# Editing a nanobody against a DUF1876 domain-containing protein

Target, a DUF1876 domain-containing protein: MIATEEWSVTIYIDEREDRTHAEARLHRQHQPEVRANGLARRNPQDSNVPRIGAELAASRALSQLAHQLLDDSIADVEQATGEPAYFHG

Starting nanobody (VHH): EVQLVESGGGLVQAGGSLRLSCAASGFTISTFGMYWYRQAPGKEREWVAAITLSGRILYADSVKGRFTISRDNSKNTVYLQMNSLKPEDTAVYYCNVKKWDLSGGLPEYWGQGTQVTVSS

The site comprised an acidic target helix, bearing Asp71, Asp72, Asp76 and Glu78, and the loop following it. The nanobody approached with its three complementarity-determining regions (CDRs) and part of its framework. Numbering runs sequentially along each chain rather than by an antibody convention.

All structures and outcomes here were predicted by a model, and none was measured. Each design was made from, and compared with, the parent sequence, meaning the best one so far.

## Design 1: Y35R

With Y35R, the predicted affinity for the target rose. In CDR1, Tyr35 had hydrogen-bonded to target Asp71 and rested against Ala75 and Glu78. Arginine kept a hydrogen bond to the Asp71 backbone and formed salt bridges with both acidic residues, suggesting that a positive charge suited the space between them. This design became the parent sequence.

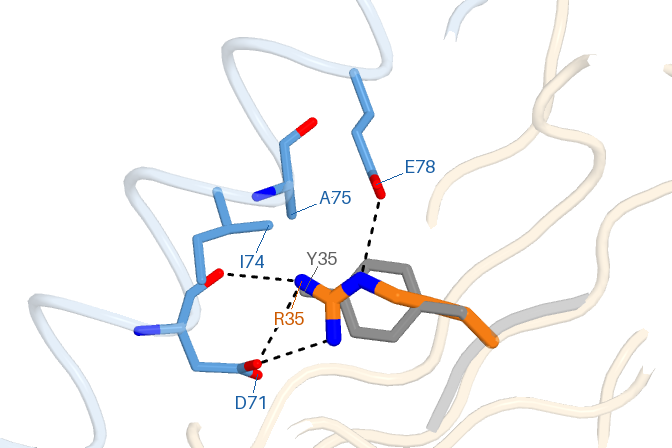
Y35R near target Asp71, Ile74, Ala75 and Glu78, with the old side chain gray, the new one orange and target residues blue. The close-ups each come from a single predicted structure, whose polar contacts are dashed; the discussion ignores those that don't recur across predictions.

## Design 2: S54A

S54A left the binder about as potent as the parent sequence in the prediction. Alanine at this CDR2 position preserved serine's contact with target Gln68 but lost its hydrogen bond to Asp72, which apparently contributed little. Ser54 was retained.

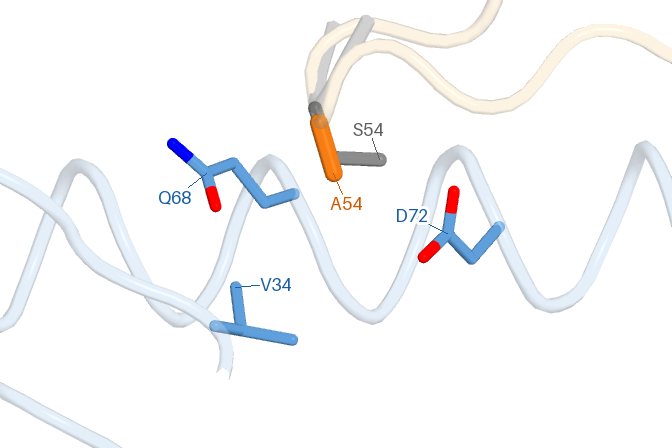
S54A near target Val34, Gln68 and Asp72.

## Design 3: G33H

What G33H produced was much weaker predicted binding. Gly33 in CDR1 had only grazed target Asp71. The histidine variant could not be placed reliably on the target, so its contacts offered no explanation, although crowding where glycine had no side chain was plausible. The edit was dropped.

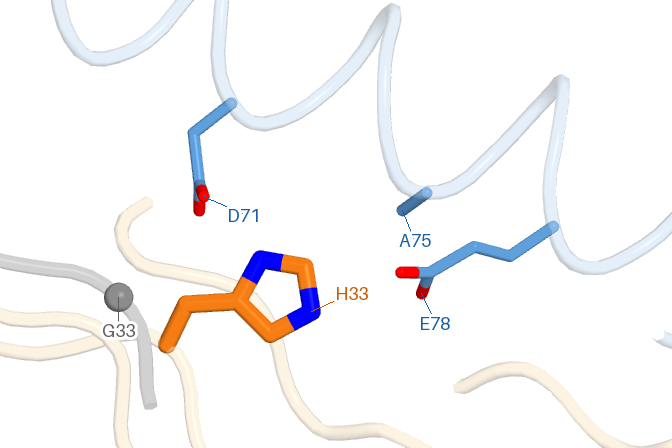
G33H near target Asp71, Ala75 and Glu78.

## Design 4: L106I

The L106I variant roughly matched the parent sequence in computed affinity. Leu106 in CDR3 had skimmed target Leu70, Phe87, His88 and Gly89, whereas isoleucine sat more firmly against Leu70 and Phe87. Either hydrophobic isomer seemed acceptable, and leucine stayed.

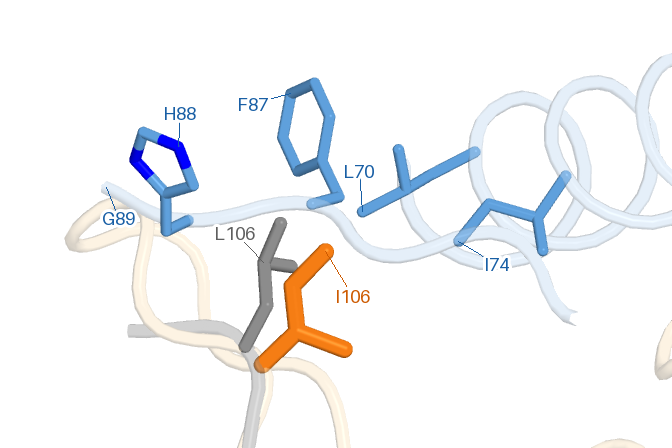
L106I near target Leu70, Ile74, Phe87, His88 and Gly89.

## Design 5: K98N

With K98N, modelled affinity fell sharply. Lys98 in CDR3 had lain against target Ile74, while the shorter, neutral asparagine only brushed Ile74, Glu78 and Ala85. Despite some new contacts elsewhere, binder Arg35 lost its bonds to target Asp71. Lysine's length and charge may therefore have supported the wider arrangement around the acidic helix. It was kept.

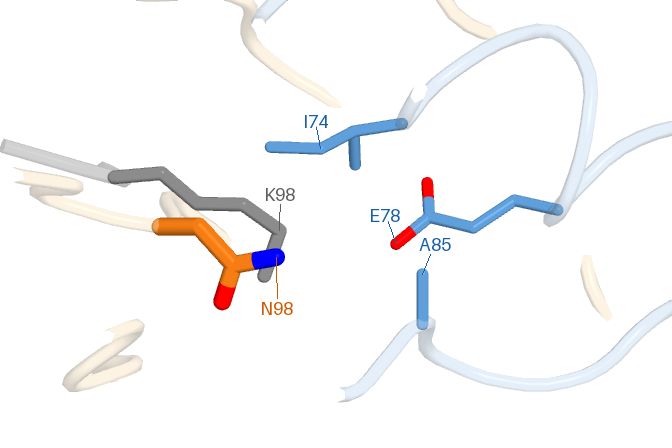
K98N near target Ile74, Glu78 and Ala85.

## Design 6: L58G

L58G was predicted to render the binder less potent. Leu58 in CDR2 had covered target Gln79, which glycine hardly reached. Binder Arg35 and Trp47 gained contacts, but these apparently did not replace the surface buried by leucine. The parent sequence stood.

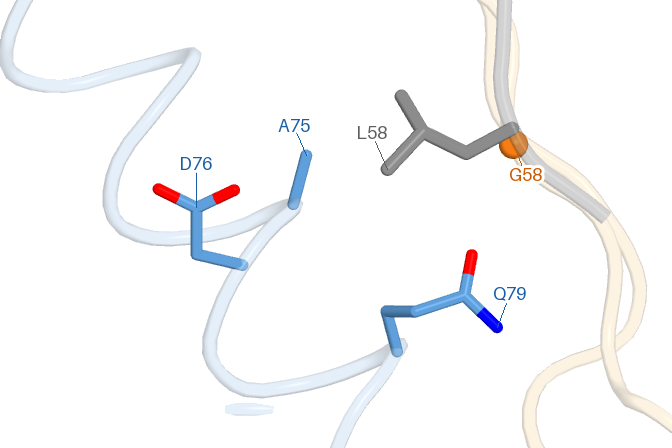
L58G near target Ala75, Asp76 and Gln79.

## Design 7: R35K

R35K yielded weaker computed binding. Lysine maintained the salt bridge from CDR1 to target Glu78 but lost arginine's bonds to Asp71. Charge alone seemed insufficient, since a single amino group cannot spread its interactions as widely as a guanidinium group. Arg35 remained.

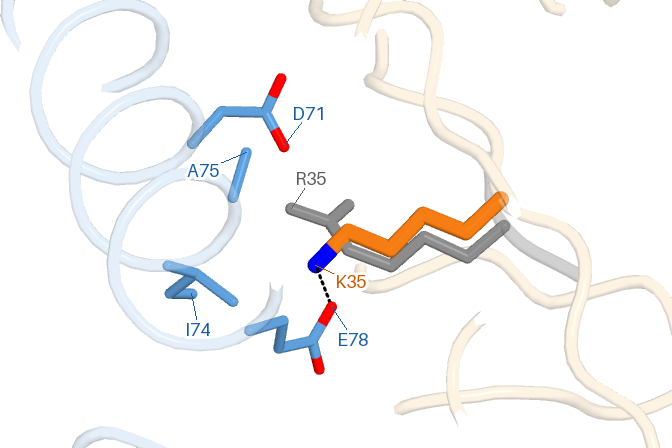
R35K near target Asp71, Ile74, Ala75 and Glu78.

## Design 8: E108V

For variant E108V, predicted affinity was close to that of the parent sequence. Glu108 in CDR3 had made only glancing contact with target Tyr86. Valine leaned on that ring, and binder Trp110 met target Pro84, but the added nonpolar contact brought no clear benefit. The edit was not adopted.

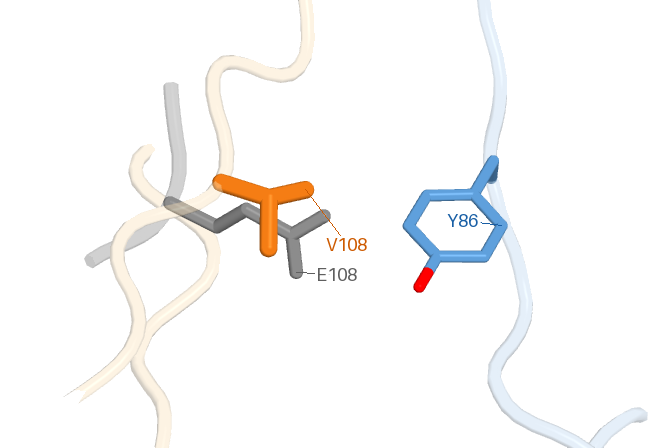
E108V near target Tyr86.

## Design 9: S54D

With S54D, the expected affinity declined. Serine's contacts with target Gln68 and Asp72 gave way to a carboxylate close to Asp72, and neighbouring binder Thr52 lost its own hydrogen bond to that residue. Because alanine had been tolerated here, charge repulsion was a likelier cause than the missing hydroxyl. Serine stayed.

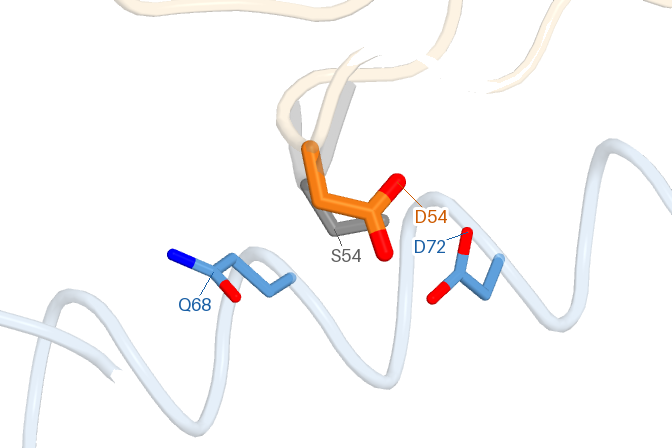
S54D near target Gln68 and Asp72.

## Design 10: R35N

R35N made the modelled binder less potent than the parent sequence. Asparagine gave up arginine's bonds to target Asp71 and scarcely reached Glu78, probably being too short as well as uncharged. New contacts from binder Leu58 and Tyr59 did not make up the difference, and the edit was discarded.

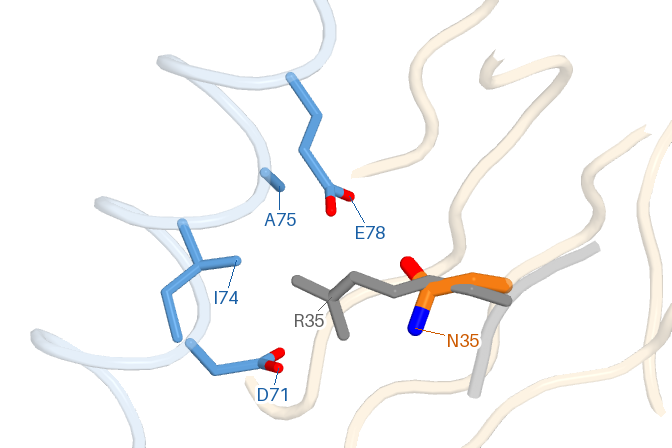
R35N near target Asp71, Ile74, Ala75 and Glu78.

## Design 11: W100Q

What W100Q produced was tighter predicted binding. Trp100 in CDR3 had rested on target His67 and Leu70. Glutamine stayed against His67 and hydrogen-bonded to both it and Gln64, while binder Leu106 gained contact with target Asp71. A slimmer, polar side chain may have fitted this end of the helix better than the bulky indole. This design became the parent sequence.

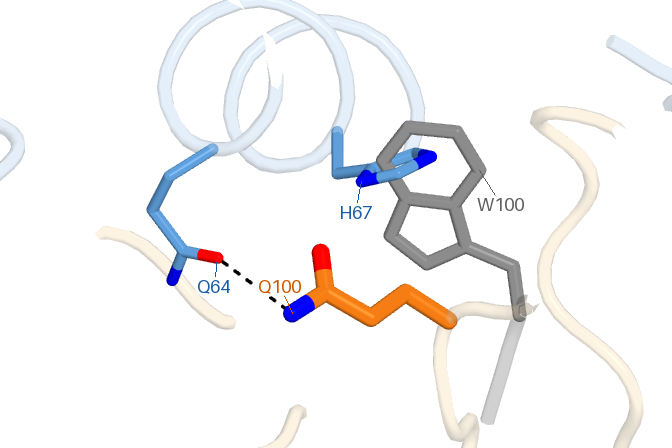
W100Q near target Gln64 and His67, with the old binder superimposed on the new pose.

## Design 12: L53Y + S103Y

The L53Y + S103Y variant had lower computed affinity than the parent sequence. In CDR2, Tyr53 preserved leucine's contacts with target His67, Gln68 and Asp71 and added a hydrogen bond to Gln64. In CDR3, Tyr103 merely skirted target Gly89, as serine had. Binder Gln100 lost its hydrogen bond to His67, possibly through crowding, but neither edit could be blamed individually. Both were dropped.

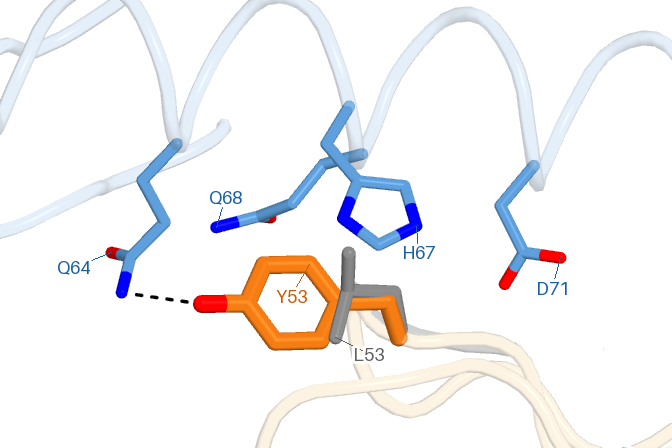
L53Y near target Gln64, His67, Gln68 and Asp71.

## Design 13: M34N + K99R

With M34N + K99R, predicted affinity increased. Binder position 34 in CDR1 had no persistent target contact before or after. In CDR3, Lys99 had also had none, but arginine hydrogen-bonded to target Gln64 and lay against His67.

Elsewhere, binder Lys98 exchanged its contact with target Ile74 for a salt bridge with Glu78, and Thr52 and Leu58 gained contacts. Binder Arg35 and Gln100 lost their hydrogen bonds to the target's Asp71 backbone and His67, respectively. Arginine's reach offered one explanation, but an indirect effect of Asn34 could not be excluded. Both edits entered the parent sequence.

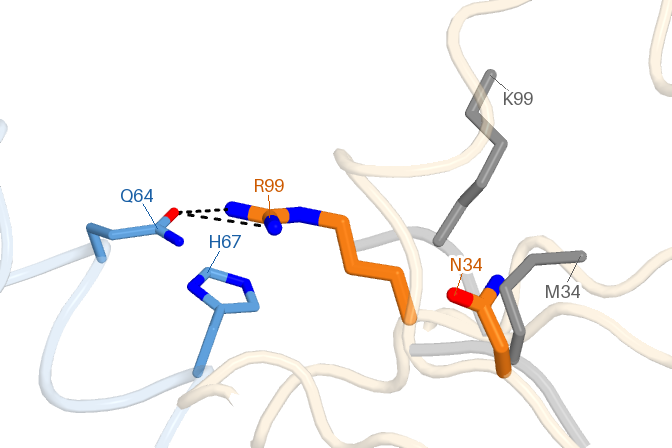
M34N + K99R, shown with target Gln64 and His67.

## Design 14: K98Y

K98Y rendered the binder less potent in the model. Tyrosine spread over target Leu70, Asp71 and Ile74 but gave up lysine's salt bridge with Glu78, and binder Arg99 lost its hydrogen bond to target Gln64. Together with K98N, this suggested that a positive charge mattered here more than added bulk. Lys98 remained.

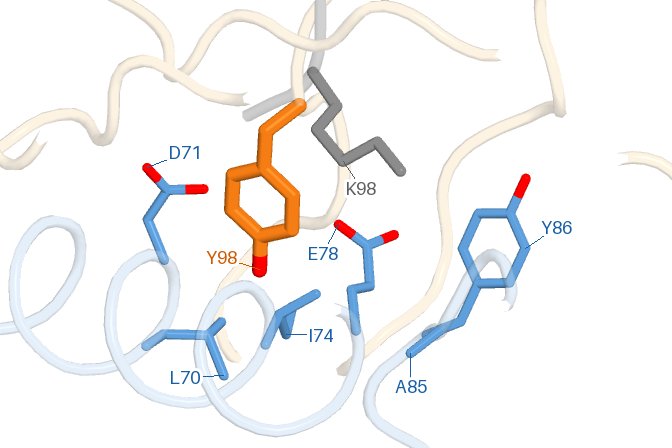
K98Y near target Leu70, Asp71, Ile74, Glu78, Ala85 and Tyr86.

## Design 15: R35Y

The reversion R35Y gave far weaker predicted binding. Tyrosine recovered its original contacts with target Asp71, Ala75 and Glu78, but the salt bridges disappeared and several CDR3 contacts shifted. Hydrogen bonds from a neutral ring again seemed a poor substitute for a charge spanning both carboxylates. Arginine was kept.

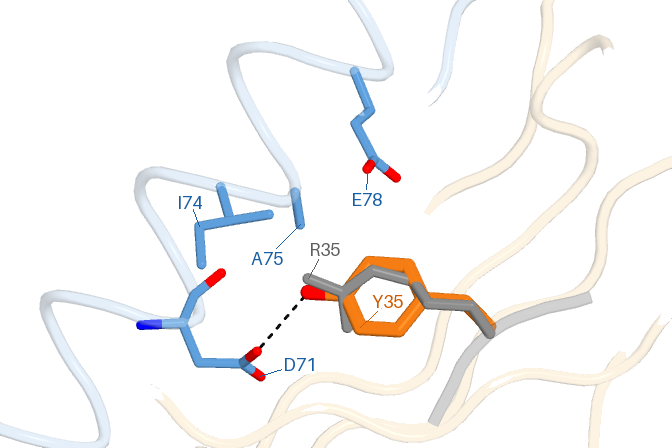
R35Y near target Asp71, Ile74, Ala75 and Glu78.

## Design 16: R56K

Variant R56K showed about the same computed affinity as the parent sequence. Lysine at this CDR2 position preserved arginine's salt bridge with target Asp76 and also touched Asp72. Unlike position 35, this one appeared to accept either basic residue. Arg56 was left in place.

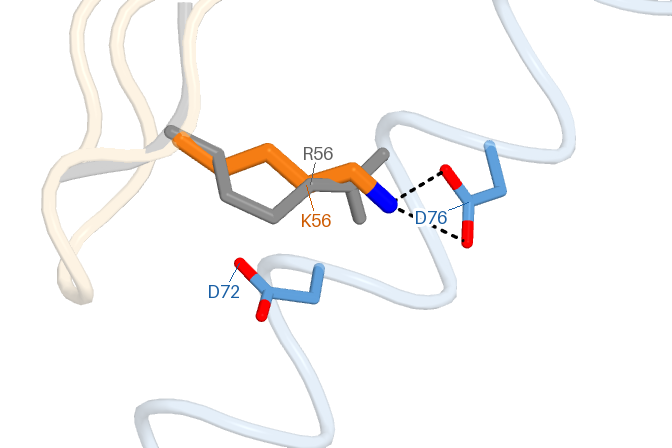
R56K near target Asp72 and Asp76.

## Design 17: L53H

With L53H, modelled affinity dropped. Histidine retained leucine's contacts with target Gln68 and Asp71 but traded His67 for Gln64. Binder Arg99 lost its hold on target Gln64 and His67, and Tyr59 lost a backbone hydrogen bond to Gln79. As with the tyrosine in design 12, a ring here may have disturbed the adjacent CDR3. Leucine stayed.

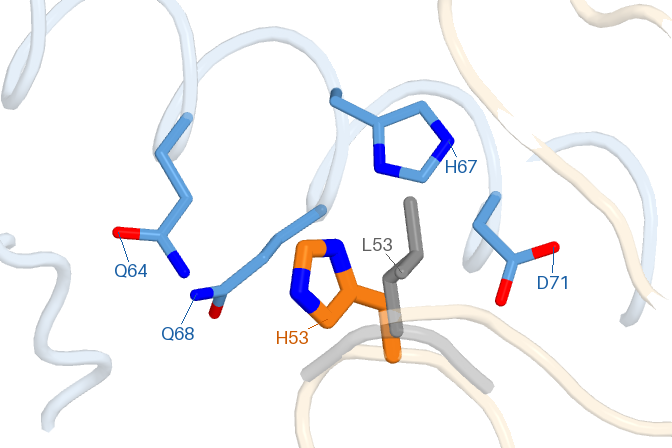
L53H near target Gln64, His67, Gln68 and Asp71.

## The resulting nanobody

Design 13 was the best overall, carrying M34N + Y35R + K99R + W100Q. It was predicted to bind far better than the starting nanobody, and its interface was modelled with confidence.

Final sequence: EVQLVESGGGLVQAGGSLRLSCAASGFTISTFGNRWYRQAPGKEREWVAAITLSGRILYADSVKGRFTISRDNSKNTVYLQMNSLKPEDTAVYYCNVKRQDLSGGLPEYWGQGTQVTVSS

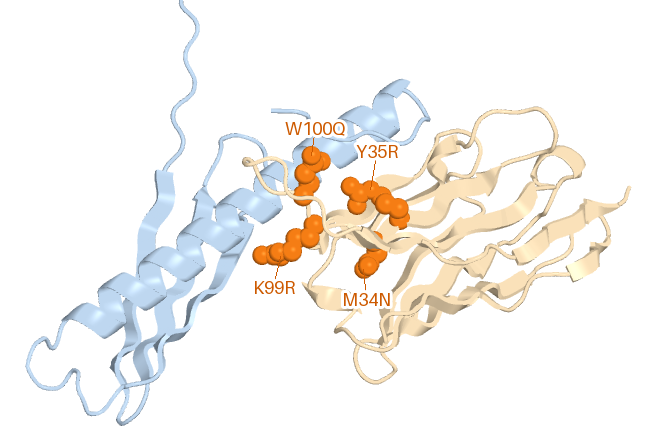
The final complex, with the target pale blue, the binder pale orange and side chains that differ from the start as orange spheres.

## What the target wants from a binder

Above all, the predictions favored well-placed positive charge against the acidic helix: binder Arg35 between target Asp71 and Glu78, Lys98 beside Glu78, and either arginine or lysine at position 56 facing Asp76.

Around that core, they favored binder Leu53 against target His67, Gln68 and Asp71, Leu58 over Ala75 and Gln79, and a small neutral residue at position 54. Binder Arg99, favored only in combination with Asn34, engaged target Gln64 and His67. Glutamine was preferred to tryptophan at position 100, although it ended up against target Leu70, Ile74 and Phe87 rather than with its first partners. Framework Tyr37 and Trp47 held the target from Glu78 into the following loop, but were never varied.

The predictions disfavored replacing Arg35, even with lysine, removing the charge at position 98, placing an acid beside target Asp72, and stripping the side chain from position 58. They also argued against histidine in place of Gly33 and, less cleanly, against rings at position 53. Extra nonpolar contact from positions 106 and 108 offered no clear predicted gain.